Editing a nanobody against NikR

The target is the nickel-responsive transcriptional regulator NikR from Methanobacterium spitsbergense.

Target sequence: MSLPTKLLNKFDNMLGDRRYRSRSNGVQDAMKNYIEQYESINEIKGEEVGTIFILYDHHSRVLENIICIQNEYHMYINSVMHTHVTDNQSLEVIIVKGDIKYITNISDKLMGLNGVEEVKLTTILIDSK

Starting nanobody, numbered sequentially like the target: EVQLVESGGGLVQPGGSLRLSCTASGMTFDNYLIGWYRQAPGNQRELAATITSSGIIYYADSVKGRFTISRDKNTVYLQMNSLKPEDTAVYYCHLLIFEDGEPKGEYWGQGTQVTVSS

All structures and binding outcomes here are computed predictions, not measurements.

What happens with L33D, which changes a CDR1 leucine lying against the target's I67? Predicted binding is far weaker than for the starting design, which remains the current lead. The candidate has no reliable pose, probably because a charged aspartate is a poor partner for the nonpolar side chain of isoleucine.

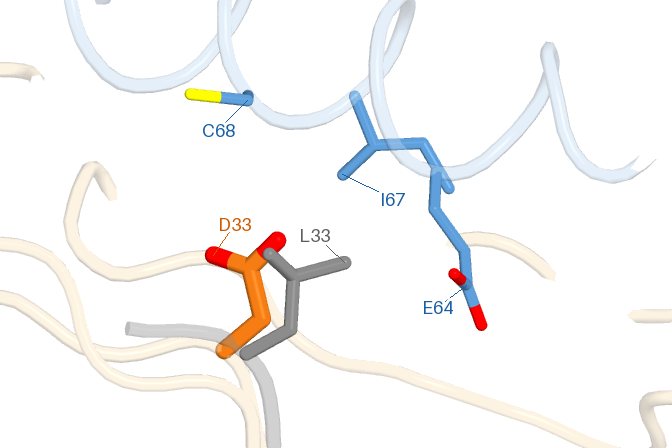
L33D near the target's E64, I67 and C68, with the old side chain gray, the new one orange and target residues blue. These views use one predicted model apiece and draw its polar contacts as dashes; the discussion ignores those that don't recur across predictions.

In CDR2, T52 hydrogen bonds to the target's N71 and rests against it. How does T52S fare? Predicted binding is stronger, and this candidate becomes the current lead. Serine keeps both interactions. Elsewhere, the binder's L33 reaches target E64, while its I56 gains target I67 and loses H74. Dropping a methyl group while keeping the hydroxyl may let the loop settle more comfortably against the helix.

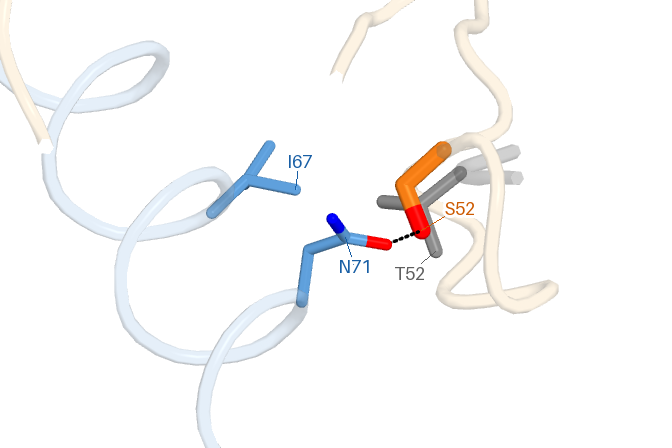
T52S with the target's I67 and N71.

What does S52R do to that same serine, with its hydrogen bond to the target's N71? Predicted binding becomes much weaker, so serine stays. No dependable pose emerges. Arginine is long and charged, and probably cannot fit where a small side chain sits close to the helix.

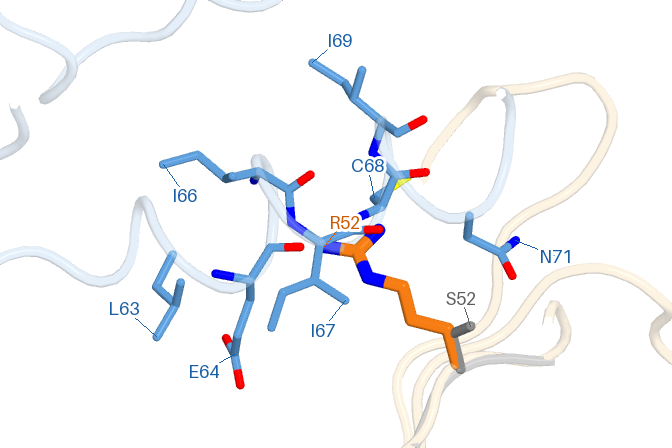
S52R beside the target's helix, including I67, C68 and N71.

The binder's E106, in CDR3, forms a salt bridge with target R61 but also lies near the like charge of target E64. What follows from E106T? The candidate has far weaker predicted binding and is set aside. Its placement on the target is uncertain. Threonine removes the repulsion and the salt bridge together, and the result suggests that the bridge matters more.

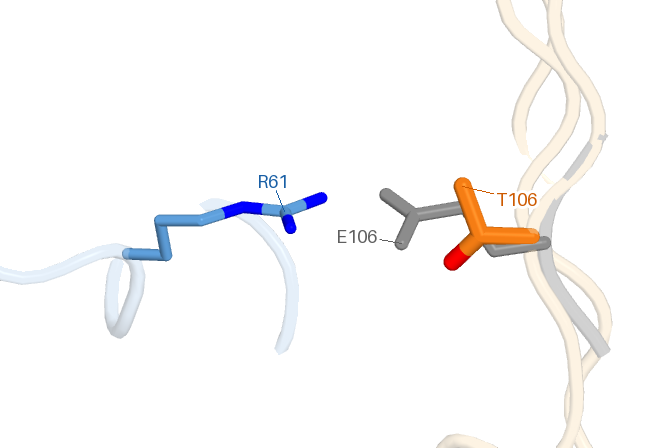
E106T and the target's R61.

How about I56N, at a CDR2 isoleucine that lies against the target's I67 and Q70? Predicted binding is much weaker, and the current lead keeps isoleucine. The candidate finds no convincing pose. Asparagine is similar in size but polar, so the likely cost is the loss of hydrophobic cover over target I67.

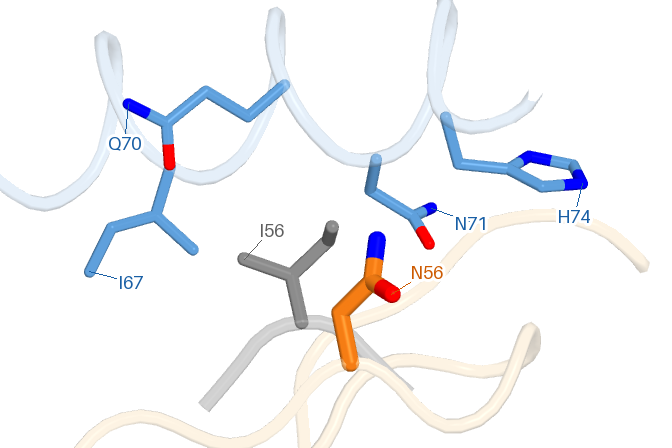
I56N with the target's I67, Q70, N71 and H74.

F98 in CDR3 presses against the target's C68. What is the effect of F98D? This edit gives stronger predicted binding and joins T52S in the current lead. Aspartate still touches C68 and adds a hydrogen bond to target N71. The binder's L33 now reaches C68 too, and its P103 meets target N65 and C68. Removing the bulky ring may let these neighbors approach, though this comparison alone cannot separate that effect from the new bond.

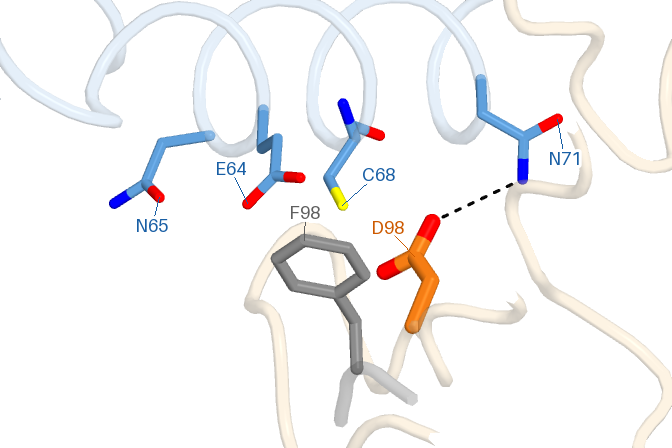
F98D among the target's E64, N65, C68 and N71.

Y32 in CDR1 only grazes the target's N71. Where does Y32K leave the design? Predicted binding is far weaker, and tyrosine is retained. Lysine makes no consistent contact with the target. The contacts do not explain so large a change, although the ring might help support the binder's own loops.

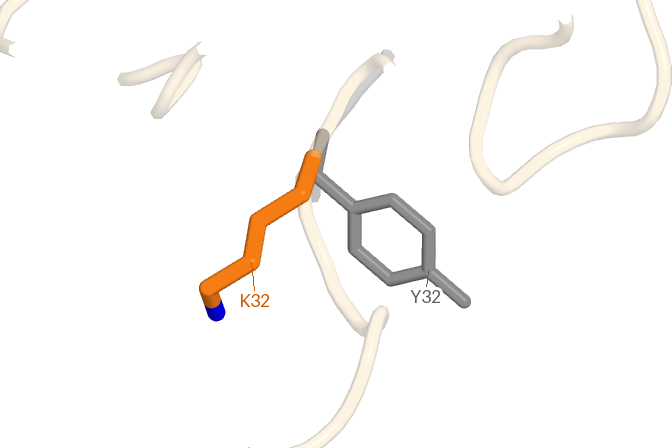
Y32K, with no target residue close enough to be drawn.

The binder's S54 hydrogen bonds to target N71 through both backbone and side chain, and touches target H74. What comes of S54N? Predicted binding is stronger, making this candidate the current lead. Asparagine keeps those interactions, packs against N71, and adds hydrogen bonds to H74 and the backbone of N71. Its amide reaches farther than a hydroxyl and can both donate and accept, which seems to suit this polar patch.

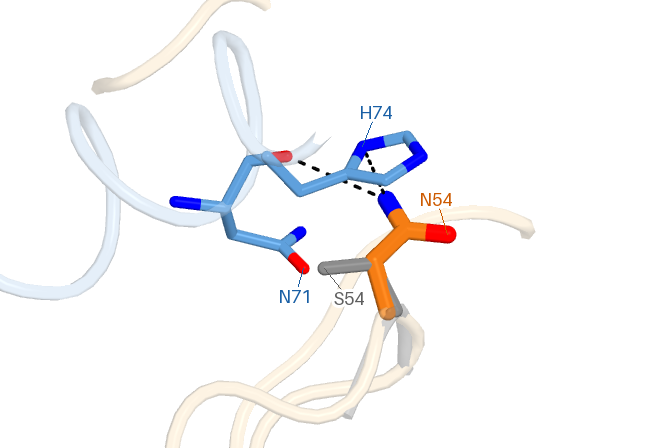
S54N with the target's N71 and H74.

Next door, the binder's S53 also hydrogen bonds to target N71. How does S53N compare? Predicted binding is essentially unchanged, so the edit is not kept. Asparagine preserves the bond. The binder's I56 gains contact with target N71 and H74, and its G101 backbone bonds to target N65, but its N31 loses a bond to N71. These shifts may simply offset one another.

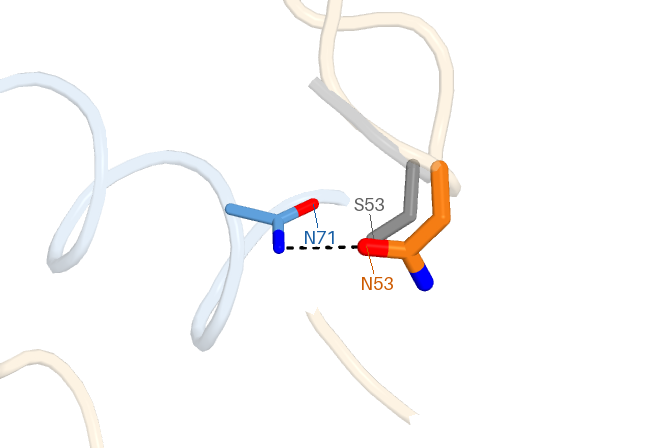
S53N and the target's N71.

H94, at the base of CDR3, makes only slight contact with the target's R61 and E64. What does H94Y bring? Predicted binding is weaker, and the current lead stands. Tyrosine hydrogen bonds to R61 and lies against E64. The binder's Y37, L47 and I56 also gain contacts, with target R61, L63 and H74 respectively. However, its N31 loses the bond to target N71 and its I56 leaves target I67. The larger ring may nudge the nanobody away from contacts worth more than the new ones.

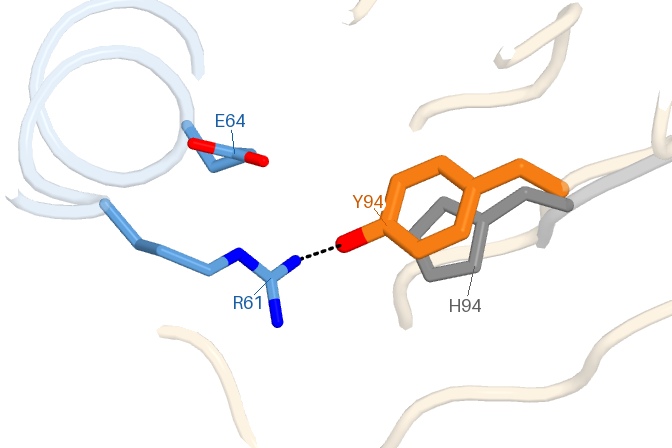
H94Y with the target's R61 and E64.

What about D100S, at a CDR3 aspartate that just brushes the target's E72 and K109? Predicted binding stays about the same, and aspartate remains. Serine is equally distant from both, while the binder's I56 picks up target H74. This position is probably too peripheral for its charge to matter much.

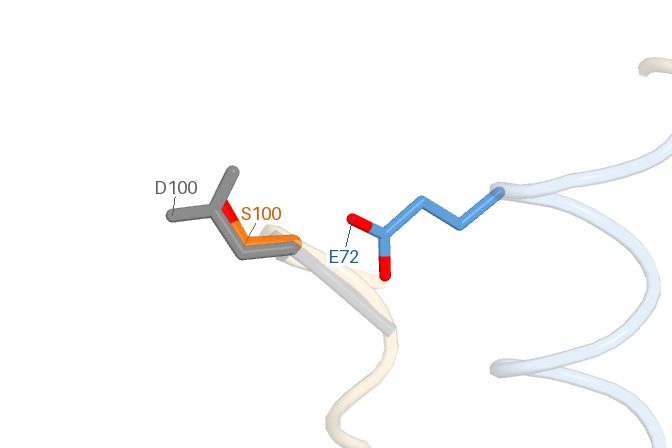
D100S near the target's E72.

Back at the binder's S52, which touches and hydrogen bonds to target N71, what does S52V do? Predicted binding is far weaker, so the current lead is unchanged. The candidate has no trustworthy pose. Valine is shaped much like the original threonine but lacks its hydroxyl. Taken together, the four residues tried here suggest a need for both small size and a hydrogen bond to N71.

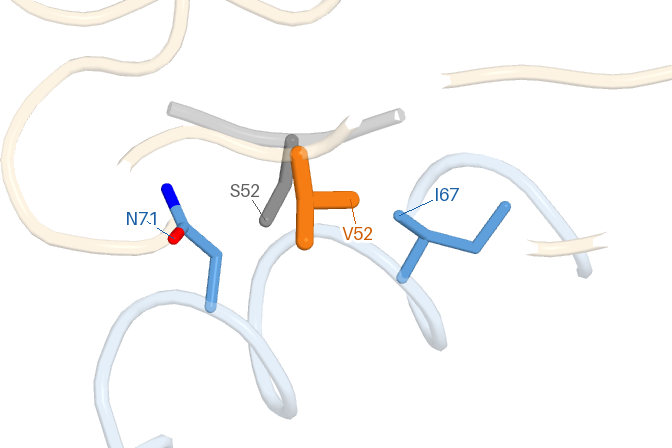
S52V with the target's I67 and N71.

With F98D and S54N now in place, the binder's I56 still lies against target I67 and Q70. How does I56N fare in this setting? Again predicted binding is much weaker, and the edit is dropped. No reliable pose appears, so the added polar contacts apparently cannot replace the hydrophobic one.

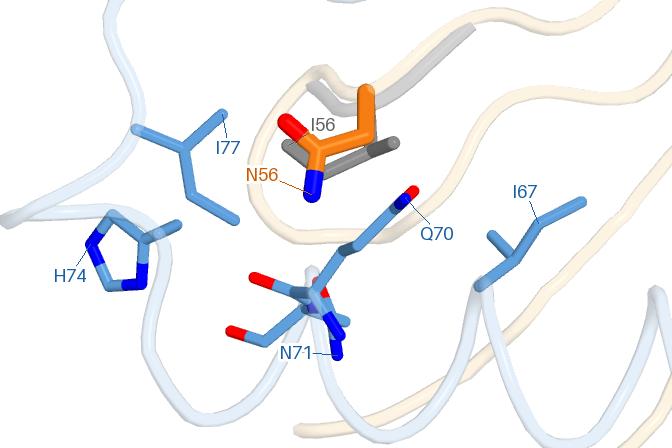
I56N among the target's I67, Q70, N71, H74 and I77.

L96 in CDR3 rests against the target's E64. What happens with L96Q? Far weaker predicted binding leaves leucine in the current lead. Glutamine scarcely reaches E64. Although glutamate ends in a charge, its stem is nonpolar, and leucine probably fits against it better than a flexible, polar side chain does.

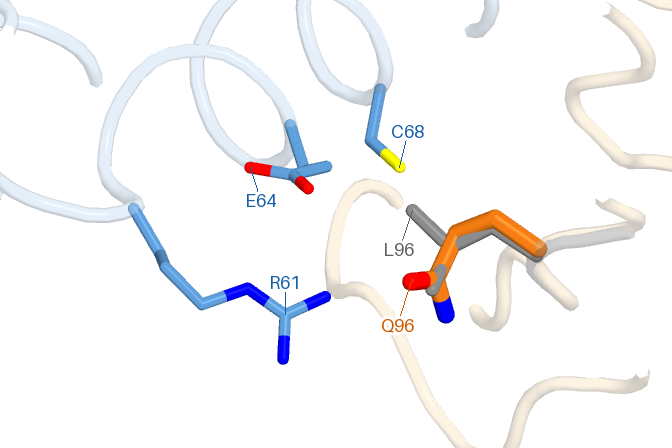
L96Q with the target's R61, E64 and C68.

The binder's D98 touches target C68 and hydrogen bonds to target N71. What is the result of D98A? There is little change in predicted binding, and the current lead keeps aspartate. Alanine holds the C68 contact without the hydrogen bond. This suggests that F98D helped mainly by removing bulk, with little owed to the bond or the charge.

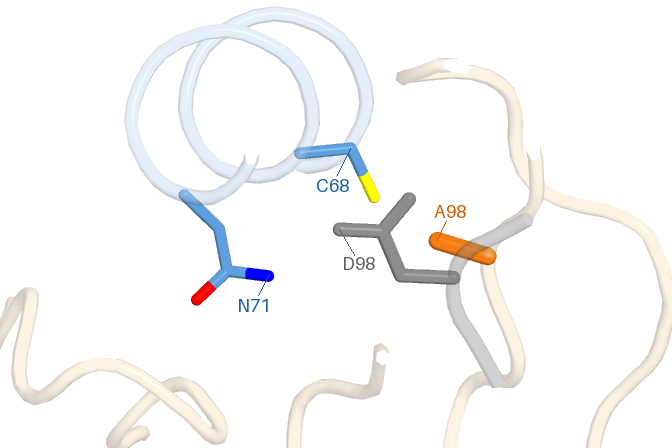
D98A with the target's C68 and N71.

The best design overall carries T52S, S54N and F98D. Its predicted binding is far stronger than that of the starting nanobody, and its interface is modelled with confidence.

Final sequence: EVQLVESGGGLVQPGGSLRLSCTASGMTFDNYLIGWYRQAPGNQRELAATISSNGIIYYADSVKGRFTISRDKNTVYLQMNSLKPEDTAVYYCHLLIDEDGEPKGEYWGQGTQVTVSS

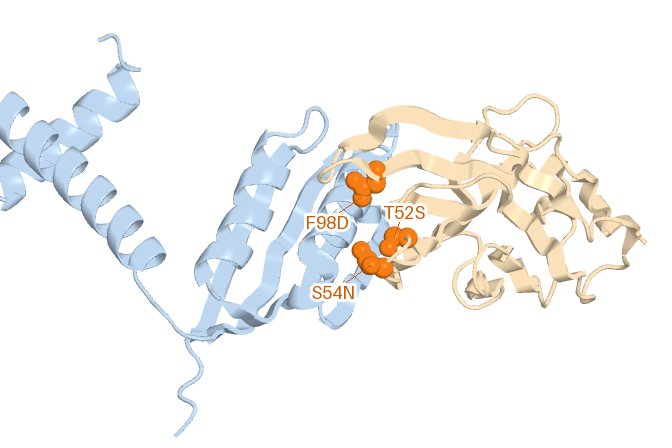
The final complex, with the target pale blue, the binder pale orange and side chains that differ from the start as orange spheres.

The predictions favor a binder that follows the target's helical surface from R61 to H74. Around target E64, I67 and C68, they favor nonpolar side chains at binder positions 33, 56 and 96, with something small, such as aspartate or alanine, at 98. At target N71 and H74, they favor compact hydrogen bonding groups: serine at binder position 52, serine or asparagine at 53, and asparagine at 54. Target R61 appears to need the binder's E106 as a charged partner. The binder's framework residues Y58, D61 and K64 also contact the target's strand at H82 and H84, but their importance is untested.

On the binder, the predictions argue against polar replacements at 33, 56 and 96, a long or purely nonpolar side chain at 52, and large rings at 98 or tyrosine at 94. They also favor keeping Y32, even though it hardly meets the target.